An antibody Fv against a DUF6966 domain

The binder covers a patch of helices and loops on a DUF6966 domain-containing protein from Actinomycetes, where exposed methionines and leucines lie among charged side chains and accessible backbone. Every structure here is a prediction, and each verdict on binding is computed from the modelled interface, not measured.

Target: MKPEDVRDDVARLAELLGEAVTLLERYGETRWASLLSASKRELLAGDAHGLLRLQNAFGGMGSLNDLLIMEANGHPVQRDDERNVNERLTALRSEISQLARKPSFDA

Starting design: VH: QVQLQQSGAELMKPGASVKISCKSTGYKLKYRIMEWIKQRPGHGLEWIGEILPYRDKTNYNEKFKGKATFTADTSSNTAYMQLSSLTFEDSAVYYCARPARPSSRSAMDYWGQGTSVTVSS VL: DIVMTQSPSSLSASLGGRVTITCKASQDIFDDVGWYQHRPGKGPRLLIHYAGDLAPGIPSRFSGGGSGRDYSFNISNLEPEDIATYYCLQYSSGSTFGGGTKLEIK

Here is the predicted structure of the unmutated complex.
Amino acid sequence: MKPEDVRDDVARLAELLGEAVTLLERYGETRWASLLSASKRELLAGDAHGLLRLQNAFGGMGSLNDLLIMEANGHPVQRDDERNVNERLTALRSEISQLARKPSFDA
Amino acid sequence: QVQLQQSGAELMKPGASVKISCKSTGYKLKYRIMEWIKQRPGHGLEWIGEILPYRDKTNYNEKFKGKATFTADTSSNTAYMQLSSLTFEDSAVYYCARPARPSSRSAMDYWGQGTSVTVSS
Amino acid sequence: DIVMTQSPSSLSASLGGRVTITCKASQDIFDDVGWYQHRPGKGPRLLIHYAGDLAPGIPSRFSGGGSGRDYSFNISNLEPEDIATYYCLQYSSGSTFGGGTKLEIK
């Protein structure tokens, strides 16, 4: 496994985590935003705990994968915007999950 | 104001089934996780499991698989737990509770008043 | 399947005193731990969540801390209404209660 490939994957994952943190903070999900921000910081420092934290965030019922941003759940979002916001959240989650599962991280 | 109102106490015979209700007011149950907890006299609290109605997902503590079944009626804002094949060990107080956050991964901030189930011959 | 080992199982302390209760998780739970008070005849009451954050309306004489697998909960300036059983709860993967700690005040 090449060190450059791992470094590139970490950089891309950190970028995606930054975008996710911004979205989550905007819509009042401060706890999830804090968790992903910590994961991003740990990943950039080469701390293996960062990947473990991220994998835990996407695992199981009630994980980040189950999150819906909606006015009915108390989020500061207008009903007309809910679909677009959740589609964007889904796209970010999918790419983050895909990168976090790459073999370069398993080693 | 968030409230969880449970159905009343039940006296049951061994081998029967019982269904406990938990009606939510002050929020929409459809998009929130509901938790179920058991407390036997002289024992601590045990997590039974949880349901997320809009995804039609359940997650059971392995100990309670086959014993407990969760359902929800989102039109009446009511969650249900059915306990089957009752034994004396099922005698307990049962709680419903709601996690503080919509996306779970939070402690439960609102609890029902509890439903006492007594199984005796 | 995360096991929560809570210590001690019972505790006796004086009014105005201080007590500490601990929970050890079988794996890292990333601060996803809460602490509950359960008085006889009442429902459980959330005191602390996310290891150290006070729940709304809870006085600051209750506190919590820890990280990784090792978490603690403290009550200072004990009052008569603090007689109860206390539980930790992990909510990182499913949920698991600790075995509980019965607190008596003499």

H: and L: mark the binder's heavy and light chains, and unprefixed residues belong to the target. Numbering is sequential along each chain. Each mutant is made from, and compared with, the best design so far.

What do H:p.Arg101Asn and H:p.Ser103Gly do in CDR-H3? Result: Predicted affinity is about unchanged, and the starting design stays. H:Arg101 gives up its salt bridge to Glu29 and its packing on Arg31, while glycine only grazes Leu67, which H:Ser103 rested against. These contacts appear dispensable here.

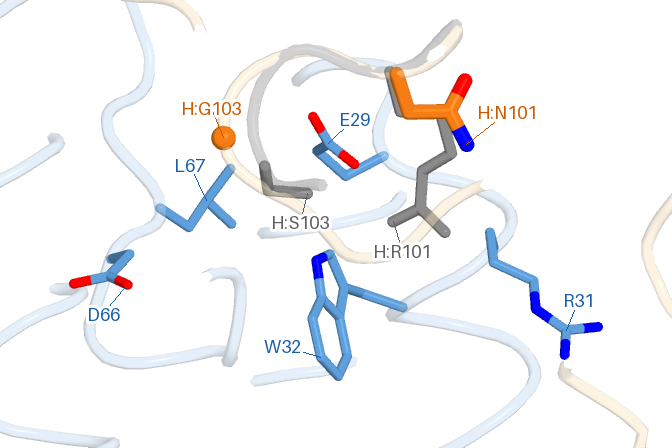
H:p.Arg101Asn and H:p.Ser103Gly near Glu29, Arg31 and Leu67, with old side chains gray, new ones orange and target residues blue. In every panel, a dashed line is a polar contact in that particular model; the text goes by what most predictions agree on, which may be fewer bonds.

How does a mutant with H:p.Leu52Phe in CDR-H2 and L:p.Phe30Trp in CDR-L1 fare? Result: It is predicted to bind much more tightly and becomes the best design so far. H:Phe52 keeps leucine's contact with Asp66 and also reaches Met61, a flexible sulfur-bearing side chain that suits an aromatic ring. L:Trp30 covers His49, Leu52, Arg53 and Asn56 as before, but loses a backbone hydrogen bond to Arg31. Nearby, H:Arg55 trades its Asp66 salt bridge and Asn65 bond for bonds to the backbone of Asp66 and Leu67. Added packing may explain the gain, though neither replacement is tested alone.

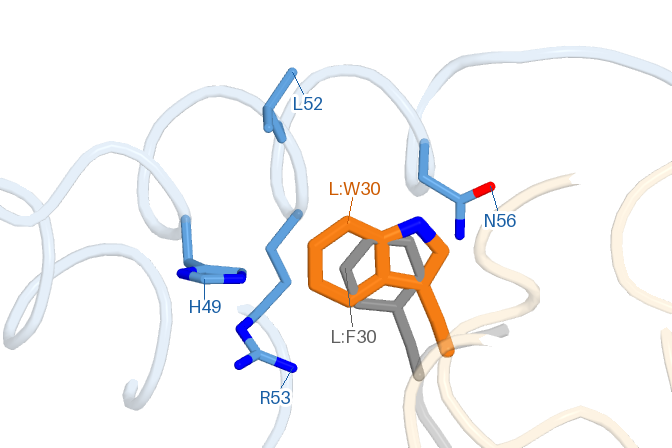
L:p.Phe30Trp beside His49, Leu52, Arg53 and Asn56.

What follows from H:p.Arg55Asn in CDR-H2 with H:p.Arg101Gly? Result: This mutant scores far below the best design so far. The shorter H:Asn55 loses the backbone bonds to Asp66 and Leu67, and H:Gly101 leaves Glu29 and Arg31. Since an earlier mutant tolerated losing H:Arg101, position 55 is the likelier cause.

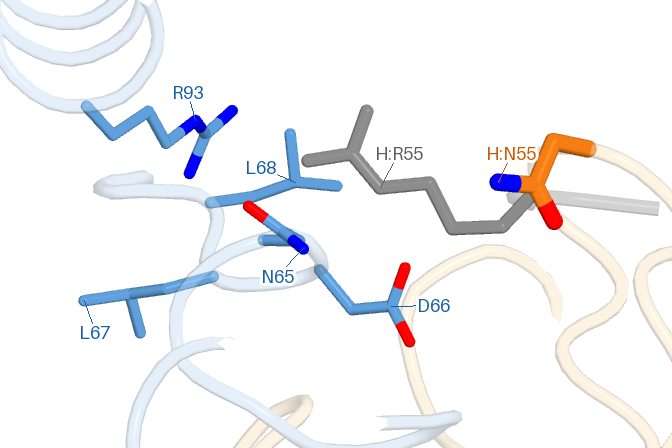
H:p.Arg55Asn near Asp66 and Leu67.

What about H:p.Arg105Tyr in CDR-H3 and L:p.Tyr50Gln in CDR-L2? Result: The pair is predicted to be very damaging. Previously, H:Arg105 hydrogen-bonded to the backbone of Asn56, Gly59 and Gly62, and L:Tyr50 lay against Arg31. The mutant cannot be placed reliably on the target, so its contacts are unknown.

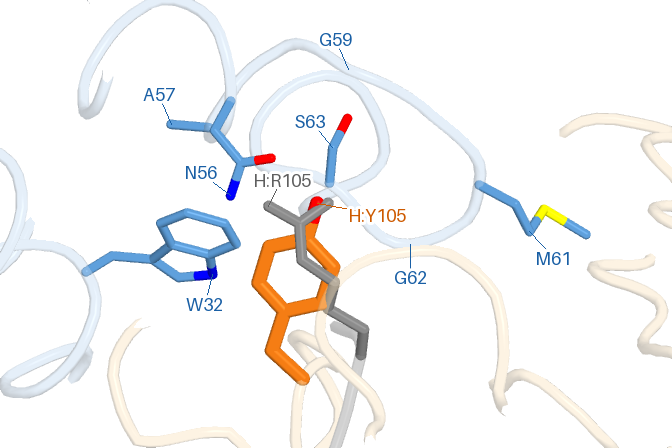
H:p.Arg105Tyr with Asn56, Gly59 and Gly62.

And H:p.Arg105Val with L:p.Tyr50Arg? Result: Predicted affinity is far lower, again without a dependable model of the complex. Valine has no side-chain donors for backbone carbonyls, and L:Arg50 could bring positive charge toward Arg31. Either might be responsible.

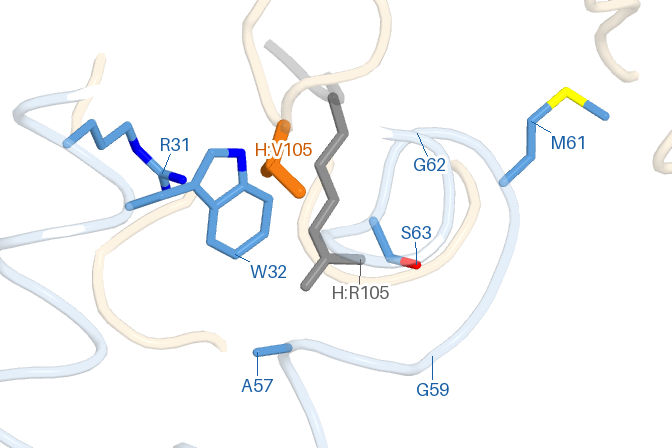
H:p.Arg105Val with Gly59 and Gly62.

How do H:p.Arg32Lys in CDR-H1 and H:p.Ser104Arg in CDR-H3 compare? Result: They make a much poorer predicted binder, whose placement is uncertain. H:Arg32 only brushed Asn73, whereas H:Ser104 sat against Trp32 and hydrogen-bonded to it. Arginine may be too bulky for that spot.

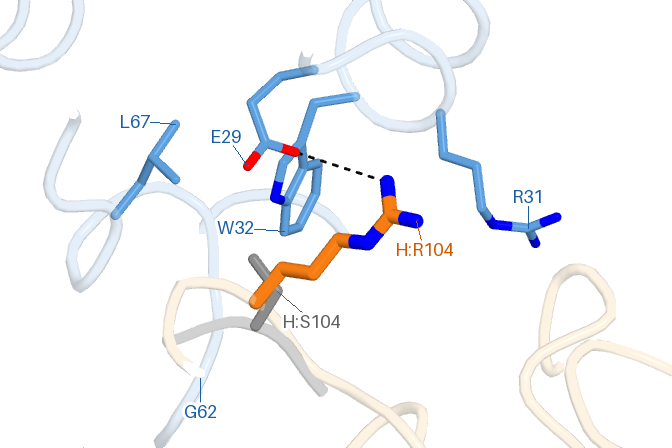
H:p.Ser104Arg near Arg31, Trp32 and Gly62.

What happens with H:p.Asn59Phe in CDR-H2 and L:p.Trp30Tyr? Result: The mutant is predicted to bind much more weakly. H:Phe59 touches Met61 just as asparagine did, while L:Tyr30 retains Arg53 and Asn56 but loses His49 and Leu52. Its hydroxyl may be ill suited to covering that leucine, although the ring at H:59 could also contribute.

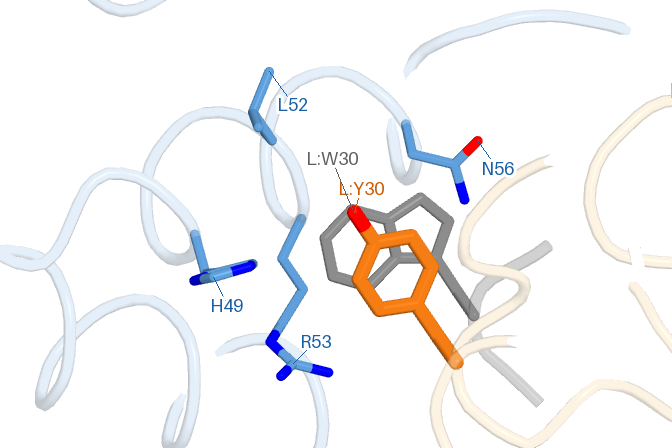
L:p.Trp30Tyr beside His49, Leu52, Arg53 and Asn56.

Where do the CDR-H2 neighbors H:p.Tyr54Ser and H:p.Arg55Tyr lead? Result: They score well below the best design so far. Serine scarcely reaches Leu68, which the H:Tyr54 ring covered. H:Tyr55 picks up Leu68 and keeps the Asp66 backbone bond, but loses the one to Leu67. Shifting the ring along the loop apparently cannot replace the ring and arginine together.

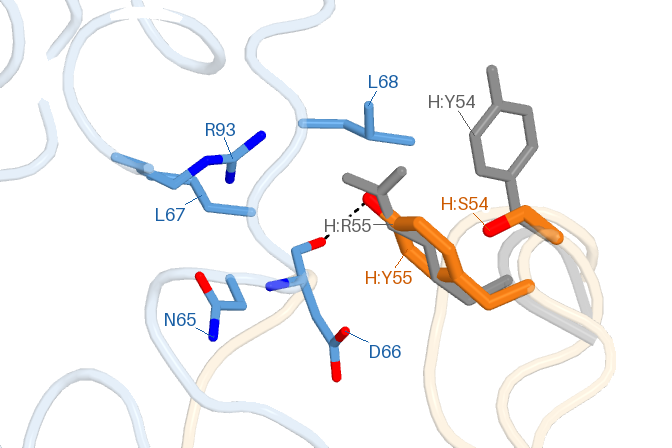
H:p.Tyr54Ser and H:p.Arg55Tyr near Asp66, Leu67 and Leu68.

What is the effect of H:p.Tyr54Phe with L:p.Ser92Thr in CDR-L3? Result: Both are predicted to be tolerated, with no clear gain, and are not kept. Phenylalanine still rests on Leu68, and threonine preserves the hydrogen bond to Asn56. The hydroxyl of H:Tyr54 seems unnecessary.

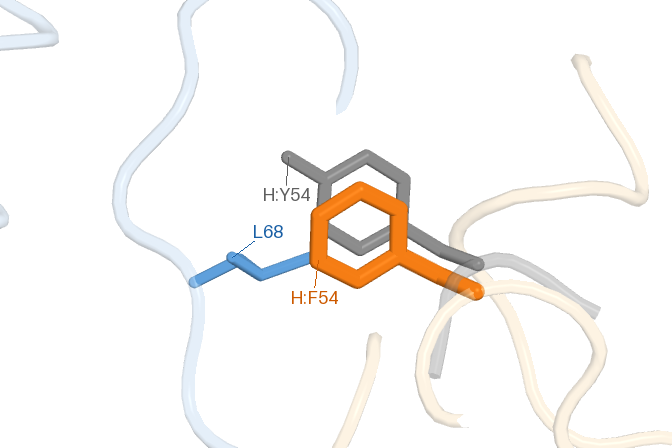
H:p.Tyr54Phe beside Leu68.

How does CDR-H3 respond to H:p.Ser104Thr and H:p.Arg105Tyr? Result: Predicted affinity is much lower, and no trustworthy binding arrangement emerges. The original residues held Trp32 and the backbone around Gly59. This loss occurs with L:Tyr50 intact, adding to the suspicion that H:Arg105 matters, though the branched threonine may also interfere.

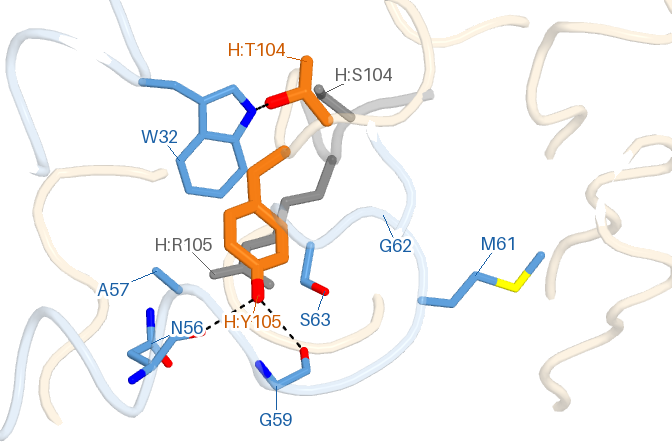
H:p.Ser104Thr and H:p.Arg105Tyr with Trp32, Asn56, Gly59 and Gly62.

What comes of H:p.Ser103Thr and L:p.Ser92Asn? Result: This is a better predicted binder, and both replacements are carried forward. H:Thr103 keeps a hydrogen bond to the Leu68 backbone but no longer packs against Leu67, and L:Asn92 bonds to Asn56 as serine did. H:Arg55 regains its Asp66 salt bridge, which may help, but the replaced residues' own contacts do not explain the gain.

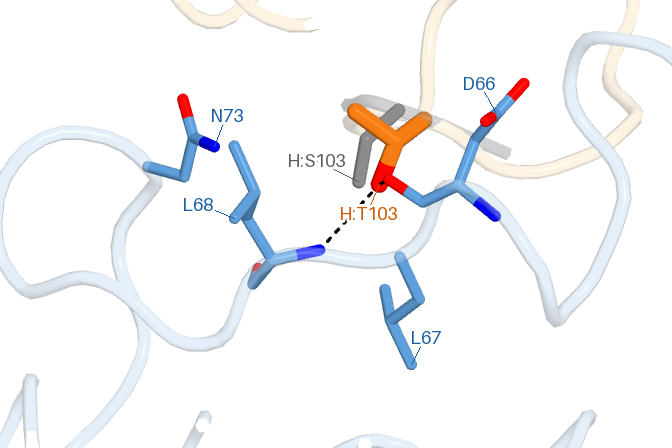
H:p.Ser103Thr near Leu67 and Leu68.

What do H:p.Phe52Leu and H:p.Arg105Pro bring? Result: The mutant is predicted to bind far more weakly. Position 52 touches Asp66 with either residue. H:Pro105 leans on Trp32 but loses the hydrogen bonds to Asn56, Gly59 and Gly62. Proline has neither arginine's donors nor a backbone NH, which plausibly accounts for much of the drop.

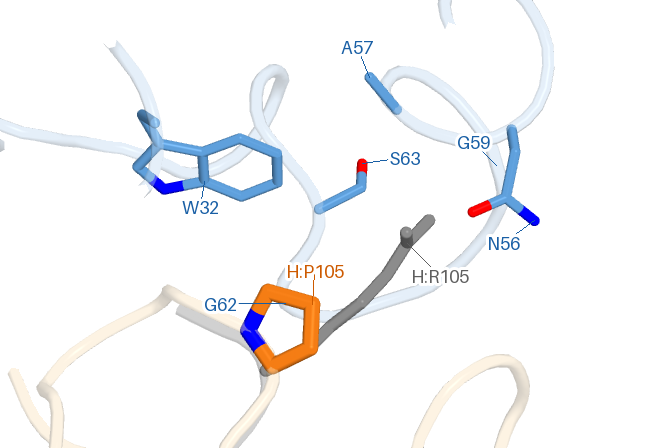
H:p.Arg105Pro with Trp32, Asn56, Gly59 and Gly62.

How do H:p.Glu50Leu and H:p.Arg55Glu fare in CDR-H2? Result: Together they are predicted to be highly damaging. H:Leu50 has only slight contact with Met61, which glutamate lay against. H:Glu55 loses the salt bridge and backbone bonds and puts negative charge beside Asp66, where repulsion is likely.

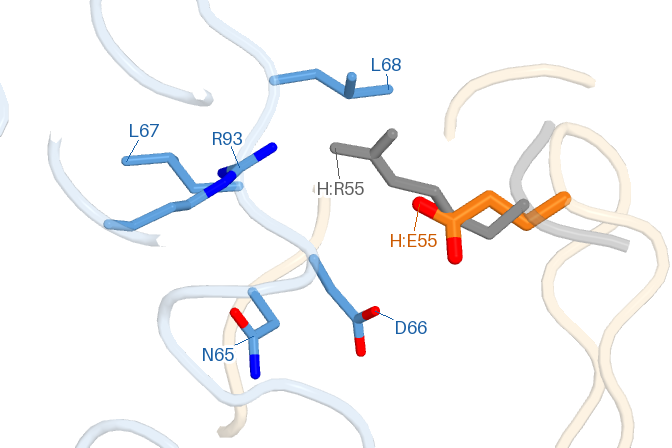
H:p.Arg55Glu near Asp66, Leu67 and Arg93.

What about H:p.Ile51Ser in CDR-H2 with H:p.Ser104Ala? Result: The mutant scores about level with the best design so far, which stays. Position 51 hardly meets Met61 in either form. H:Ala104 exchanges the Trp32 contacts for packing and a backbone hydrogen bond with Gly62, suggesting that small size matters more here than a hydroxyl.

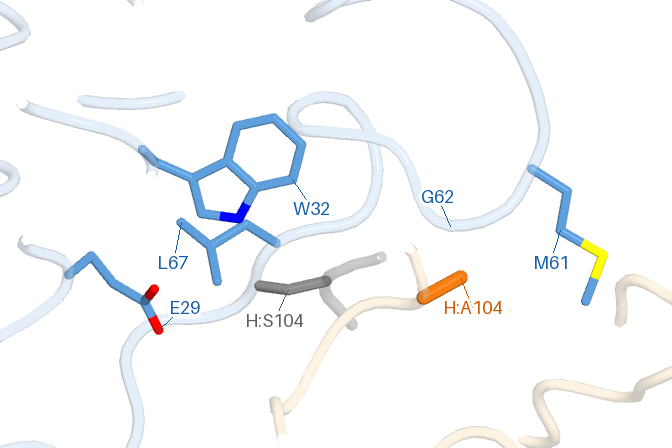
H:p.Ser104Ala near Trp32 and Gly62.

What happens in CDR-H2 with H:p.Arg55Val and H:p.Lys57His? Result: Predicted affinity is far lower. H:Val55 makes no lasting contact, and H:His57 only skims Met61. Both original residues formed salt bridges with Asp66, so leaving that acid without these partners probably hurts.

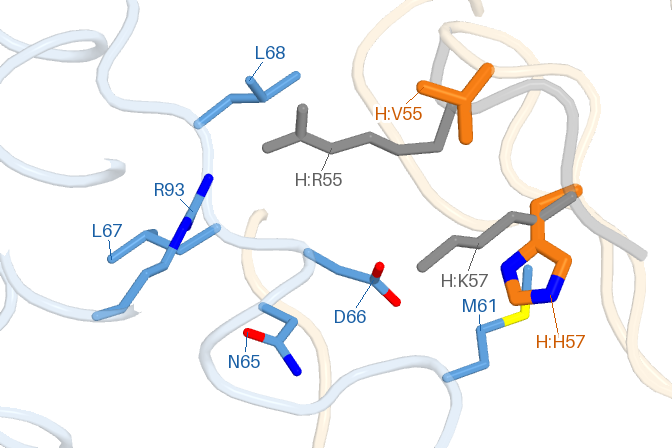
H:p.Arg55Val and H:p.Lys57His near Met61 and Asp66.

What follows when H:p.Glu50Leu is paired with H:p.Pro102Glu in CDR-H3? Result: This is a much poorer predicted binder. H:Leu50 maintains contact with Met61, but H:Glu102 leaves proline's partner Asn73 for Leu67 and sits near the like-charged Glu29. Repulsion or a looser loop could be the cause, though both mutants carrying H:Leu50 fare badly.

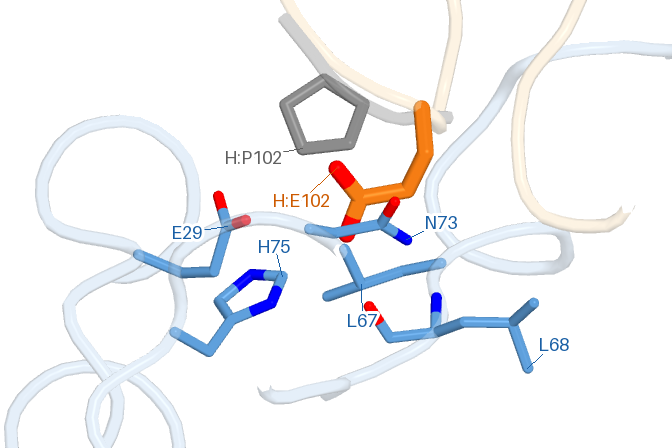
H:p.Pro102Glu near Glu29, Leu67 and Asn73.

How does the design respond to H:p.Arg32Tyr and L:p.Trp30Phe? Result: The pair is predicted to be advantageous and gives a new best design so far. H:Tyr32 has no persistent target contact, where arginine had little. The restored L:Phe30 adds His49 to its contacts with Leu52, Arg53 and Asn56, and L:Asp28 recovers a hydrogen bond to His49, although H:Arg55 loses its backbone bonds to Asp66 and Leu67. The smaller ring may fit better, but an indirect effect of H:Tyr32 is also possible.

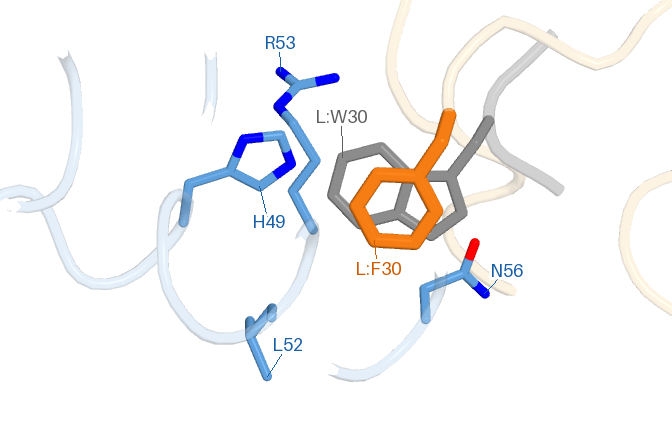
L:p.Trp30Phe beside His49, Leu52, Arg53 and Asn56.

What do H:p.Lys57Thr and H:p.Thr103Gly do? Result: The mutant is predicted to bind more weakly and is not kept. Both positions touch the target only lightly before and after, so direct contacts explain little. Elsewhere, H:Tyr31 loses its packing on Leu68 and H:Ser104 its packing on Trp32, perhaps through small loop shifts.

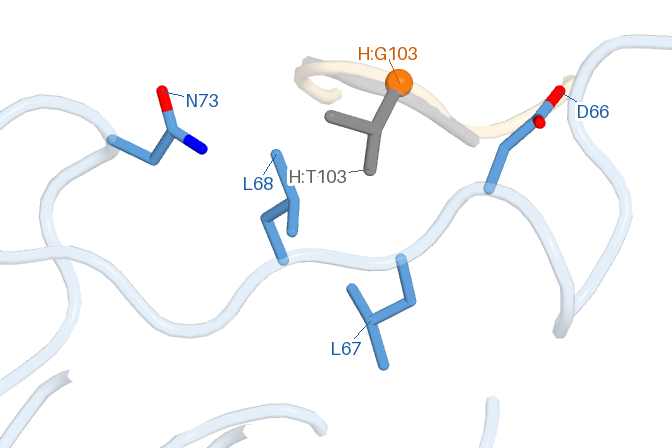
H:p.Thr103Gly near Asp66, Leu67, Leu68 and Asn73.

The best design overall carries H:p.Arg32Tyr, H:p.Leu52Phe, H:p.Ser103Thr and L:p.Ser92Asn. It is predicted to bind much more tightly than the starting design, with a confidently modelled interface.

Final design: VH: QVQLQQSGAELMKPGASVKISCKSTGYKLKYYIMEWIKQRPGHGLEWIGEIFPYRDKTNYNEKFKGKATFTADTSSNTAYMQLSSLTFEDSAVYYCARPARPTSRSAMDYWGQGTSVTVSS VL: DIVMTQSPSSLSASLGGRVTITCKASQDIFDDVGWYQHRPGKGPRLLIHYAGDLAPGIPSRFSGGGSGRDYSFNISNLEPEDIATYYCLQYNSGSTFGGGTKLEIK

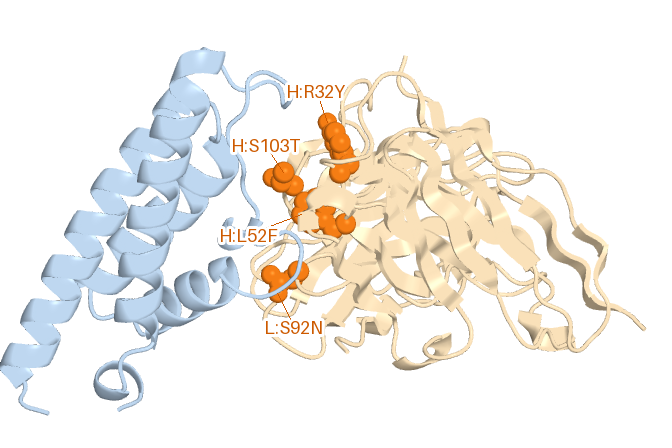
The final complex, with the target pale blue, the binder pale orange and side chains that differ from the start as orange spheres.

What does this target want from a binder? Because replacements came in pairs, the lessons for single positions are inferences. The predictions most consistently favor two arginines: H:Arg105, bonding to the backbone of Asn56, Gly59 and Gly62, and H:Arg55, engaging Asp66 and the backbone beside it. Around them they favor aromatic rings, with H:Phe52 on Met61, tyrosine or phenylalanine at H:54 on Leu68, and L:Phe30 across His49, Leu52, Arg53 and Asn56. H:Tyr31 on Leu68 and Met70, and L:Tyr50 on Arg31, extend that cover. H:104 suits serine or alanine, and L:92 a compact polar partner for Asn56, while the H:Arg101 salt bridge looks optional. The predictions argue against replacing H:Arg55 or H:Arg105, adding bulk at H:104, putting leucine at H:50, or bringing acidic side chains close to Asp66 or Glu29.